Nanobody substitutions against a PTS EIIA type-2 domain protein

The starting design is a 119-residue nanobody (VHH) with no reliably predicted position on its target, a PTS EIIA type-2 domain-containing protein from a candidate division WOR-3 bacterium. All structures and binding changes here are computed predictions, not measurements.

Target sequence, possibly one domain of the protein: MNLRDIVLPELAFDAPPVGTQEQLFDLIADRLLTAGITTDHDSLIEGFRKREELCSTGVGHGVALPHSATDAVDRIIVVVTRVNPALDWHARDNEPVSLVVALISPPSLYSVYLQVLAALARALHLEPVRRLALNAPTAADAAKIIATIAQKQEEGTEGLIEPVC

Starting nanobody: EVQLVESGGGLVQPGGSLRLSCAASGFTSDDYAMSWVRQAPGKGLEWVSYIIQEAGIINYADSVKGRFTISRDNSKNTLYLQMNSLRAEDTASYYCAREDLDTNEDPVWGQGTLVTVSS

Folding the sequences together gives this model.
């Protein structure tokens, strides 16, 4: 599995100011719609909403990892976006979120999806990854940093999947 | 042990050039994020440039873009900073730093090399 084919720098973006999680999910879905990756904008938003209703996808330290299994896509996709001002994500550490790494996958790829989710979570727990991604010159560079380090996490610890929540 | 040794600092006139070197030992510098950080007299640390070779990323502070170039020579395990069109405000101690992006360990720093840009 090559995370550089899943974490797509061309989809990464710096969001305009948004006030809610739903507004950000709308922007992510619009990005995927415009890129031709989905034809079902509303199902993407619904998937993120349903996952957030279970518990926050905030991983702490200003970072969120929203994720959804949905038939709205036919492959695993990760979209990196940076948000200023930071959004309330109801994370356990009560820190608002400035870096959002959204993972979307068809349900048929659930096993790989869990491995990707775990690798991203482990990478985002590393302070230098969060700092360099947030301060990268572009959102595309932030995506490259995250993909590079998550690939190292996946190669080192296959089968040890402990998703947040 | 991991060590970083900077060299190439000195006194130079405005508009001049210098090349700083950072010799790395105890590891290969192409496996980590490598950066140049400077500290002007009486001021805080300012990040100048970094390279993350595995990600294919090179970045510069706005204050040095177009004048400074970061590079590596992997055969010599050495990081360089080519500084052109130097200005008085570039006067600082320049530090080489290694950041391990796959742990939460503190950065490894060199001892610094002084660059003075003055008439």
């Amino acid at each position: 599995m090559n995370l550089r084919d899943i974490v797509l720098p061309e989809l990464a973006f710096d969001a305009p100011p948004v006030g809610t999680q739903e507004q950000l999910f709308d922007l992510i879905a619009d990005r995927l719609l415009t890129a031709g990756i989905t034809t079902d904008h509303d199902s993407l938003i619904e998937g993120f909403r349903k996952r957030e209703e279970l518990c926050s996808t905030g991983v702490g330290h200003g970072v969120a990892l929203p994720h959804s299994a949905t038939d709205a896509v036919d492959r695993i996709i990760v979209v990196v976006t940076r948000v200023n001002p930071a959004l309330d994500w109801h994370a356990r550490d009560n820190e608002p979120v400035s870096l959002v790494v959204a993972l979307i996958s068809p349900p048929s790829l659930y096993s790989v999806y869990l491995q990707v989710l775990a690798a991203l979570a482990r990478a985002l727990h590393l302070e230098p990854v969060r700092r360099l991604a947030l301060n990268a010159p572009t959102a595309a560079d932030a995506a490259k940093i995250i993909a590079t380090i998550a690939q190292k996490q996946e190669e080192g610890t296959e089968g040890l999947i402990e998703p947040v929540c | 042990e991991v060590q970083l040794v900077e060299s190439g600092g000195g006194l130079v006139q405005p508009g001049g050039s210098l090349r700083l070197s950072c010799a790395a030992s105890g590891f290969t510098s192409d496996d980590y994020a490598m950066s140049w950080v400077r500290q002007a007299p009486g001021k805080g640390l300012e990040w100048v440039s970094y390279i993350i070779q595995e990600a294919g990323i090179i970045n510069y502070a706005d204050s040095v873009k177009g004048r400074f170039t970061i590079s590596r020579d992997n055969s010599k395990n050495t990081l360089y900073l080519q500084m052109n069109s130097l200005r008085a405000e570039d006067t600082a101690s320049y530090y080489c730093a290694r950041e391990d992006l796959d742990t939460n360990e503190d950065p490894v720093w060199g001892q610094g090399t002084l660059v003075t840009v003055s008439s």

Residues are numbered sequentially along each chain, not by an antibody scheme.

1. Asp102Ser changes a CDR3 residue whose contacts are unknown, since the starting pose is uncertain. Predicted affinity for the target: improved. The nanobody now takes a defined pose, with Ser102 just brushing target Leu126, Ile149 and Gln153. Shedding a negative charge may help, but such light contacts do not explain the gain. Ser102 is carried forward.

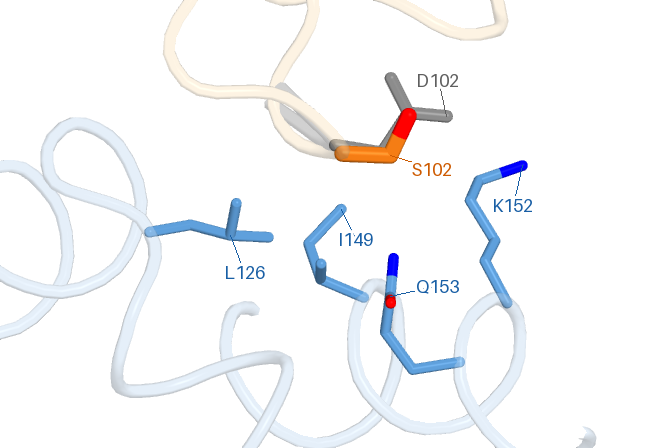
Asp102Ser, with the old side chain in gray, the new one in orange, and target Leu126, Ile149, Lys152 and Gln153 in blue. Here and below, any dashes link polar atoms that lie close in one sampled model; the description keeps to bonds found in a majority of the models.

2. Tyr50Trp/Leu101Phe enlarges two binder residues: Tyr50 in CDR2 rests on target Leu132, and Leu101 in CDR3 lies against target Pro128, Leu132 and Ile149. Our model suggests that the pair greatly hinders recognition of the target. The binder loses its defined pose, and the pair is dropped. This hydrophobic patch may lack room for larger rings, though either substitution could be responsible.

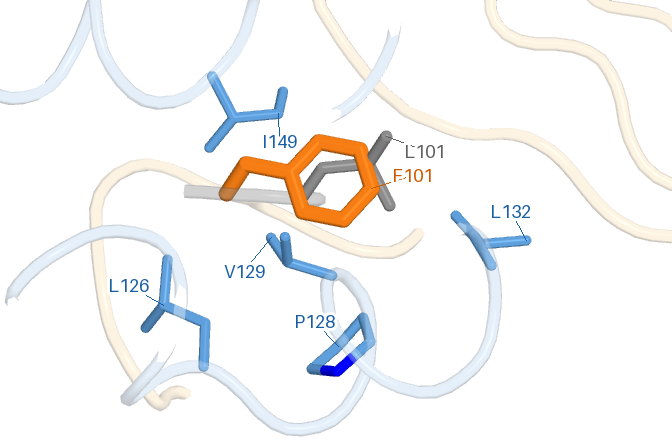
Leu101Phe with target Leu126, Pro128, Val129, Leu132 and Ile149.

3. Consider Asp31Asn/Asn104Met. Asp31 in CDR1 forms a salt bridge with target Lys152, while Asn104 in CDR3 lies against target Leu126 and hydrogen-bonds to the backbone of target Glu127. Relative to the best design so far, predicted affinity is sharply lowered. No reliable pose emerges, and neither substitution is kept. Each removes the chemistry behind a polar contact, so their effects cannot be separated.

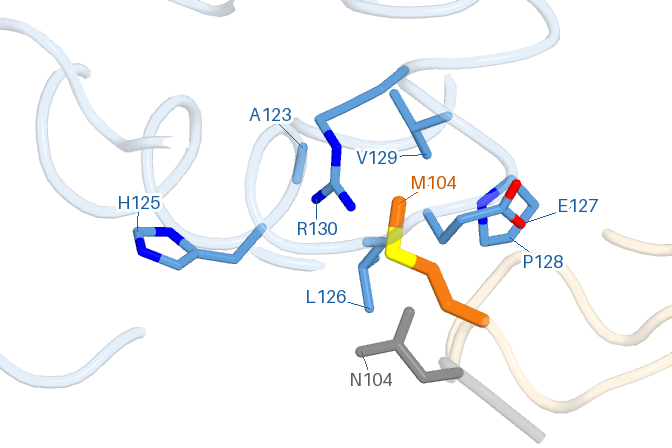
Asn104Met laid onto the earlier design's pose, with target residues including His125, Leu126, Glu127 and Pro128.

4. Glu99Lys/Asn104Pro replaces Asn104 again and reverses the charge of CDR3 Glu99, which pairs with target Arg131 but also sits near the like charge of target Glu127. With both in place, the binder is predicted to fall far short of the best design so far. It cannot be placed with confidence, and the pair is dropped. Lysine may repel target Arg131, and proline cannot donate a hydrogen bond; either could account for the loss.

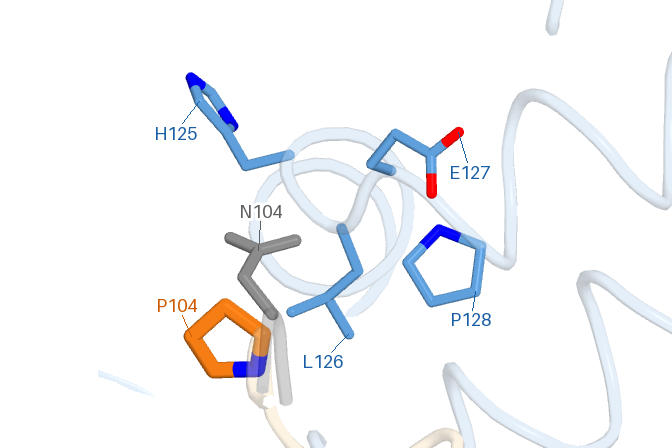
Asn104Pro laid onto the earlier design's pose, with target His125, Leu126, Glu127 and Pro128.

5. Ile57Leu reshapes a CDR2 side chain that rests on target Asp141 and Ile145. When it is introduced into the best design so far, predicted binding holds steady. Leu57 keeps both contacts and adds target Lys144, while binder Asp31 settles against target Lys152. Either aliphatic shape seems to serve, and Ile57 stays.

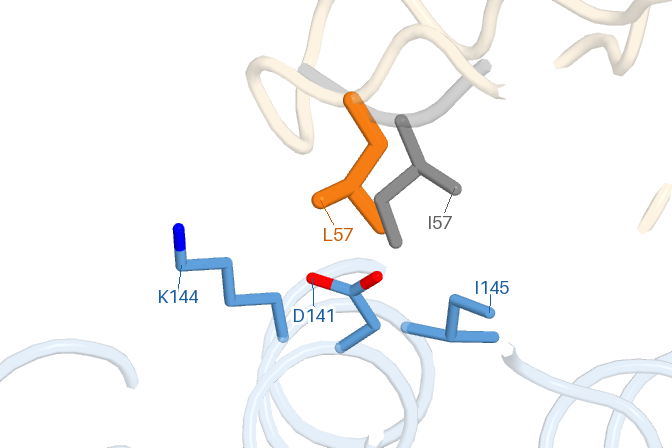
Ile57Leu with target Asp141, Lys144 and Ile145.

6. Leu101Asn puts a polar side chain of similar size where leucine meets target Pro128, Leu132 and Ile149. Predicted affinity for the target: much worse. The pose becomes uncertain, probably because an amide is costly to bury against nonpolar side chains that offer it no hydrogen bonds. Leu101 stays.

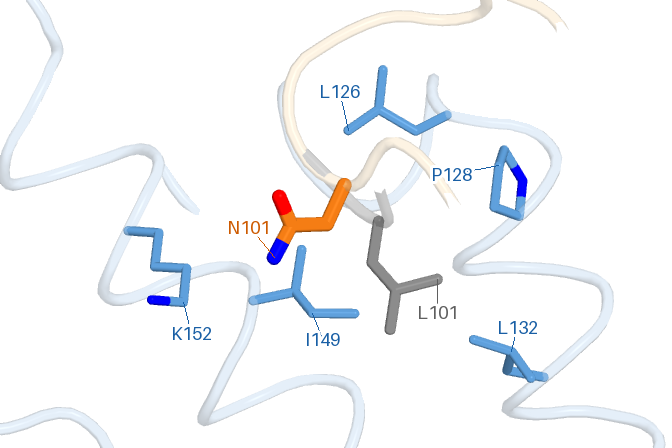
Leu101Asn with target Leu126, Pro128, Leu132, Ile149 and Lys152.

7. Ala55Gln/Asn104Phe alters CDR2 Ala55, which grazes target Lys144 and Thr148, and Asn104, the partner of target Leu126 and Glu127. Our model suggests that the pair strongly hinders recognition. No dependable pose remains, and both are discarded. Phenylalanine cannot make asparagine's hydrogen bond to the target backbone, a plausible cause, although Gln55 may contribute.

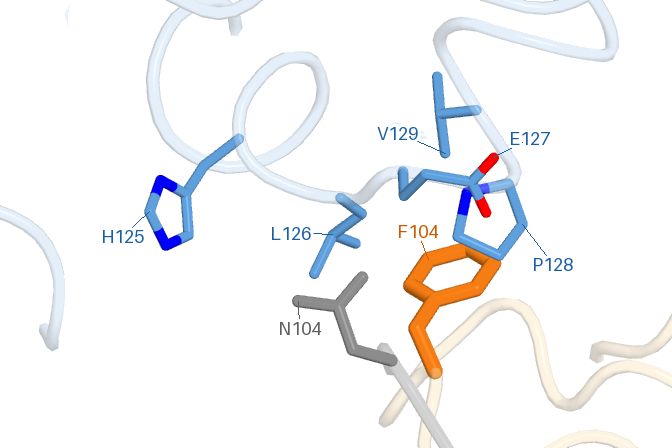
Asn104Phe with target His125, Leu126, Glu127, Pro128 and Val129.

8. Consider Ser102Met, where serine only skims target Leu126, Ile149 and Gln153. Relative to the best design so far, predicted affinity is about unchanged. Methionine lies more fully against target Ile149, Lys152 and Gln153, which suggests that extra packing here is worth little. Ser102 stays.

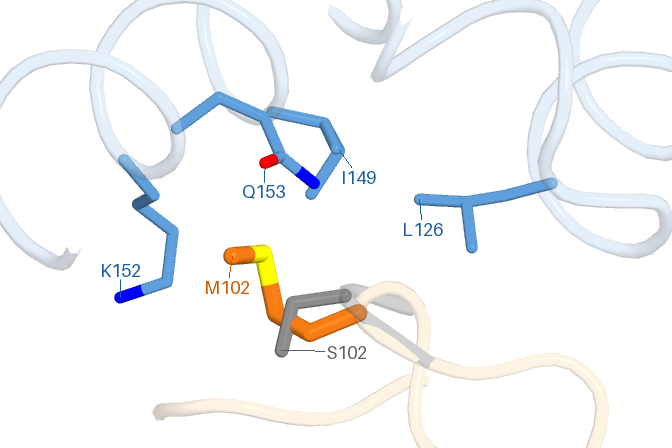
Ser102Met with target Leu126, Ile149, Lys152 and Gln153.

9. Ala55Pro replaces the alanine that lightly touches target Lys144 and Thr148. With it in place, the binder is predicted to outbind the best design so far by a wide margin. Pro55 sits against Lys144 and Ile145 on a target helix, and binder Ile57 gains contact with target Pro137, although binder Glu54 loses its salt bridge to target Lys152. The ring probably fits the helix surface more closely while stiffening CDR2. Pro55 is carried forward.

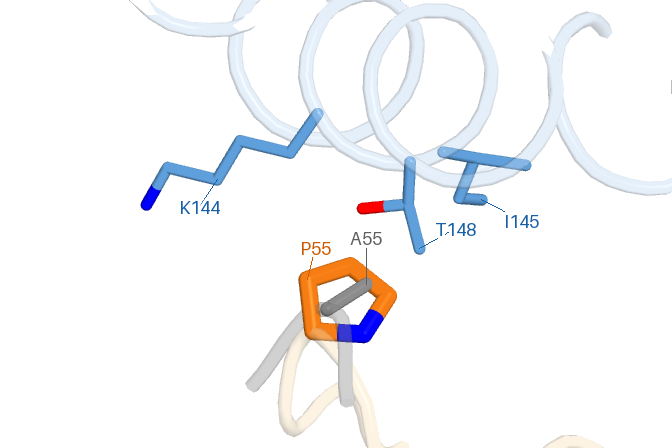
Ala55Pro with target Lys144, Ile145 and Thr148.

10. Glu99Asp shortens the acid that pairs with target Arg131 and lies near target Glu127. When it is introduced, predicted binding stays about level. Asp99 keeps the salt bridge, avoids the close like charge and meets target Pro128. Binder Tyr50 also gains a hydrogen bond to the backbone of target Asn135, and binder Ile52 reaches target Leu132. The salt bridge, which either acid supplies, may be what matters. Glu99 stays.

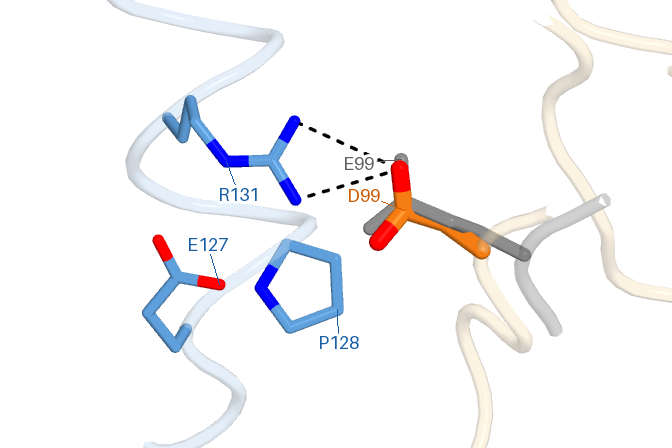
Glu99Asp with target Glu127, Pro128 and Arg131.

11. Thr103Ser removes a methyl group from a CDR3 residue in marginal contact with target Leu126 and Pro128. Predicted affinity for the target: maintained. Serine makes the same light contacts, so the methyl seems to contribute little. Thr103 stays.

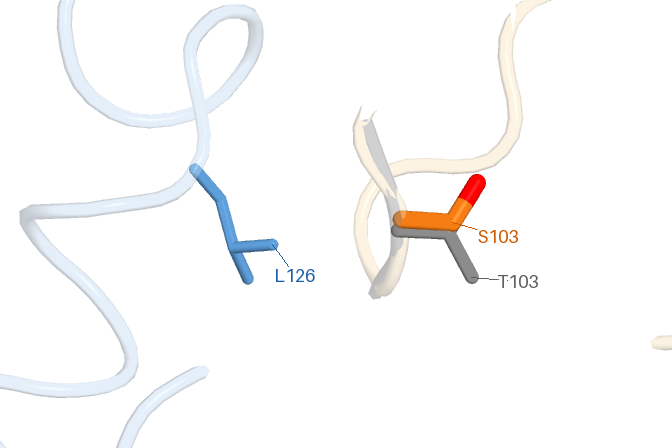
Thr103Ser with target Leu126.

12. Asp31Val/Ser102Asp replaces Asp31, which lies against target Lys152 and forms a salt bridge with it, and Ser102, which now grazes target Leu126, Ile149, Lys152 and Gln153. Our model suggests that the pair enhances recognition. Val31 rests on target Ile149 and Lys152, Asp102 only brushes target Leu126 and Gln153, and binder Ile52 gains contact with target Leu132. Valine's nonpolar packing may outweigh the lost salt bridge, but no design isolates it. Both are carried forward, so the starting aspartate at 102 is evidently acceptable in this setting.

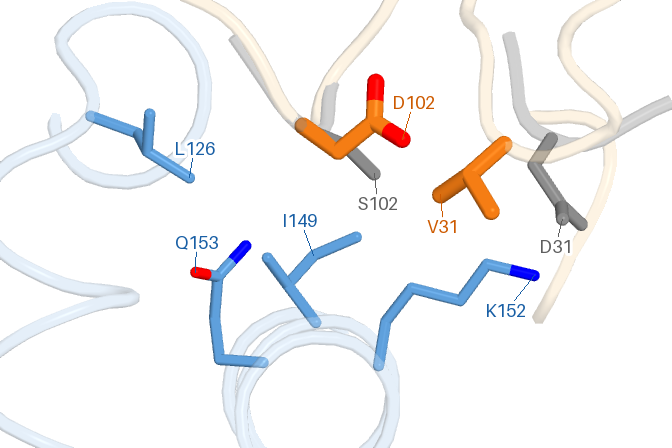
Asp31Val/Ser102Asp with target Leu126, Ile149, Lys152 and Gln153.

13. Consider Thr103Phe, which puts a large ring where threonine skims target Leu126 and Pro128. Relative to the best design so far, predicted affinity is greatly lowered. Phenylalanine touches those residues just as lightly, while binder Asn104 loses a hydrogen bond that it has by now formed to the backbone of target His125. The bulk may disturb this neighbor's placement. Thr103 stays.

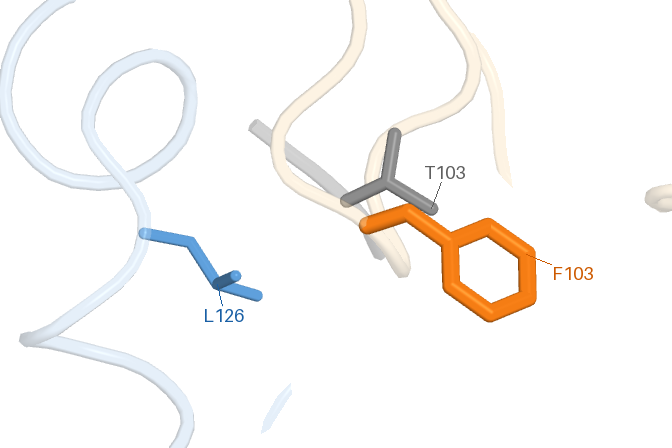
Thr103Phe with target Leu126.

14. Thr103Ile/Asn104Gln changes the lightly engaged Thr103 together with Asn104, which hydrogen-bonds to the backbones of target His125 and Glu127 and rests on target Leu126. With both in place, the binder is predicted to underperform the best design so far by a large margin. Gln104 keeps only the bond to target Glu127, Ile103 grazes target Leu126, and the backbone of binder Asp102 gains a hydrogen bond to target Gln153. The longer amide may fit the target loop poorly, though isoleucine could share responsibility. Neither is kept.

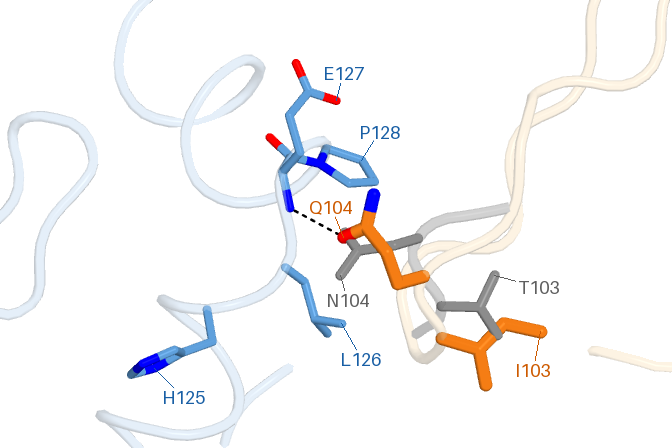
Thr103Ile/Asn104Gln with target His125, Leu126, Glu127 and Pro128.

15. Gly56Pro changes a CDR2 residue with no lasting target contact. When it is introduced into the best design so far, predicted binding improves. Pro56 makes no consistent contact either, but neighboring Pro55 now also presses on target Thr148, while binder Ile52 leaves target Leu132. The benefit is probably indirect, with proline holding the loop in a suitable shape where glycine lets it flex. Pro56 is carried forward.

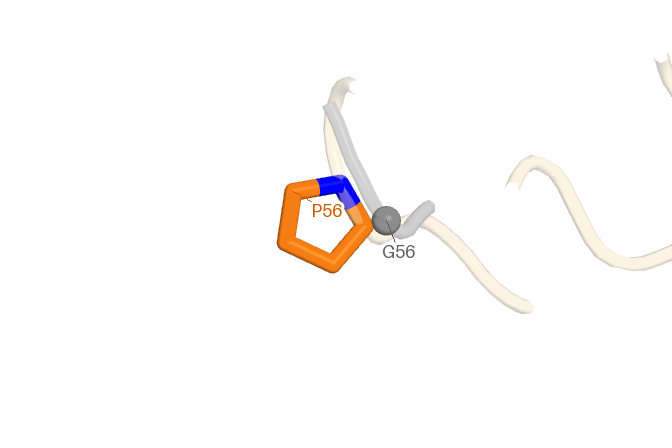
Gly56Pro, with no target residue near enough to be drawn.

16. Ala33Phe/Asn104Lys replaces CDR1 Ala33, which just reaches target Leu132, and Asn104, which grips the target from His125 to Glu127. Predicted affinity for the target: much worse. Lys104 hydrogen-bonds to target His125 and still meets target Leu126, but both bonds to the target backbone are gone. Binder Phe33 and Ile52 lie against target Leu132, binder Tyr50 bonds to the backbone of target Asn135, and binder Glu99 meets target Pro128. These gains may not offset the lost bonds, although Phe33 could carry its own cost. The pair is dropped.

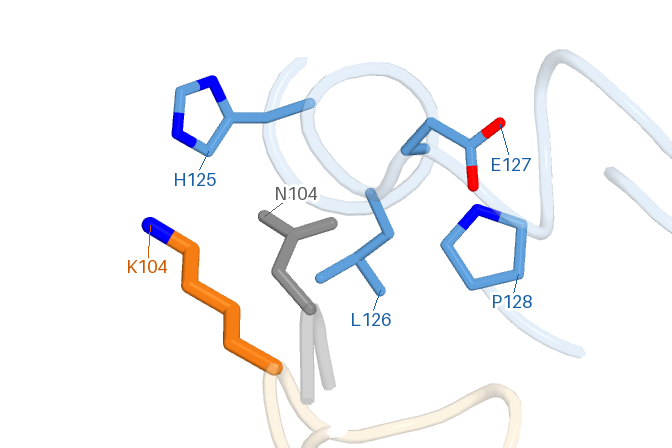
Asn104Lys with target His125, Leu126, Glu127 and Pro128.

17. Asn104Leu, made alone, swaps the amide bonded to the backbones of target His125 and Glu127 for a nonpolar group of similar size. Our model suggests that it severely hinders recognition. Leucine still rests on target Leu126, and binder Ile52 regains target Leu132, but both hydrogen bonds disappear. This is the clearest sign that packing alone is not enough at this position. Asn104 stays.

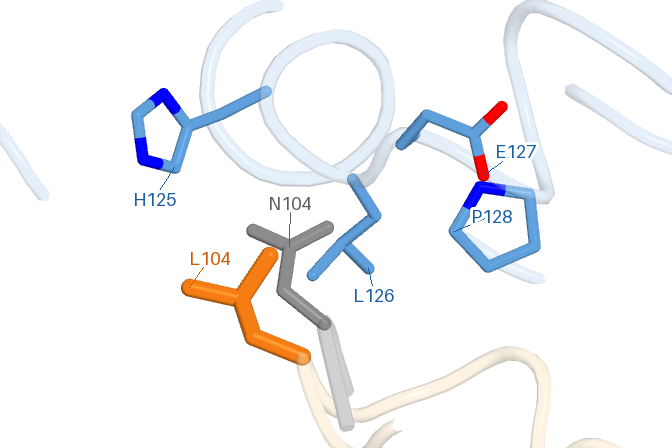
Asn104Leu with target His125, Leu126, Glu127 and Pro128.

18. Consider Thr103Ser again, now alongside Val31, Pro56 and Asp102 in the binder, with threonine still skimming target Leu126 and Pro128. Relative to the best design so far, predicted affinity is neither raised nor lowered appreciably. Serine keeps the same faint contacts, suggesting again that either small hydroxyl side chain fits. Thr103 stays.

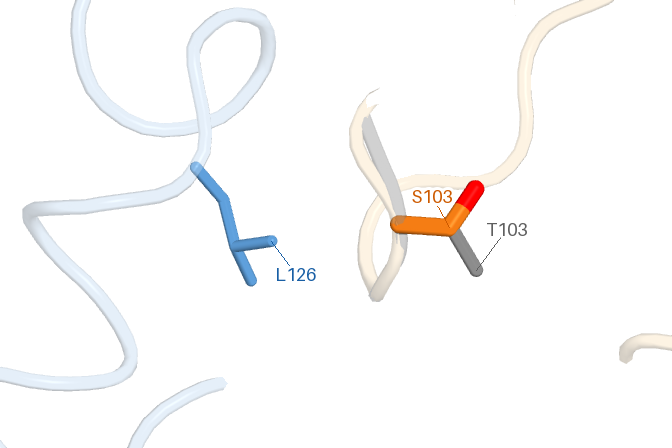
Thr103Ser beside target Leu126.

The best design overall is design 15, which differs from the start by Asp31Val/Ala55Pro/Gly56Pro, position 102 having returned to aspartate. It is predicted to bind far better than the starting design, and its interface is modelled with confidence.

Final nanobody: EVQLVESGGGLVQPGGSLRLSCAASGFTSDVYAMSWVRQAPGKGLEWVSYIIQEPPIINYADSVKGRFTISRDNSKNTLYLQMNSLRAEDTASYYCAREDLDTNEDPVWGQGTLVTVSS

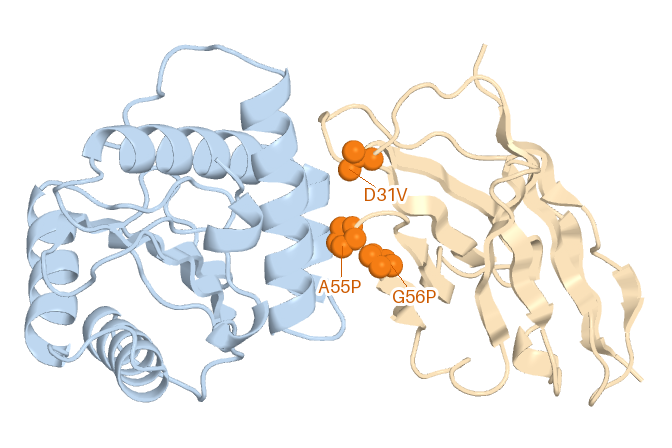
The whole final complex, with the target in pale blue, the binder in pale orange and the side chains that differ from the start as orange spheres.

The predictions favor a binder that covers the nonpolar helical surface around target Leu132, Ile145 and Ile149 and hydrogen-bonds to the target backbone at His125 and Glu127. In CDR3, that means leucine at 101 for the nonpolar patch, asparagine at 104 for the backbone bonds, and either acid at 99 opposite target Arg131. Binder position 103 suits threonine or serine, while 102 accepts serine, methionine or, in the later setting, aspartate.

In CDR2, the predictions favor prolines at 55 and 56, the first for contact and the second probably for loop shape, with isoleucine or leucine at 57. Binder Tyr50 and Ile52 cover target Leu132 and Ile145, and Val31, tested only in a pair, extends the packing to target Ile149 and Lys152. Binder Asp30 and Glu54 form salt bridges with target Lys152 and Arg4, respectively, and binder Asn59 bonds to the backbone of target Asn135, though no design tests these three.

The predictions argue against replacing binder Asn104, making 101 polar or putting a bulky ring at 103. Larger rings at 50 and 101 and a positive charge at 99 also look risky, on the evidence of paired substitutions only. Added contacts do not by themselves mean better predicted binding, least of all when the hydrogen bonds from Asn104 are lost.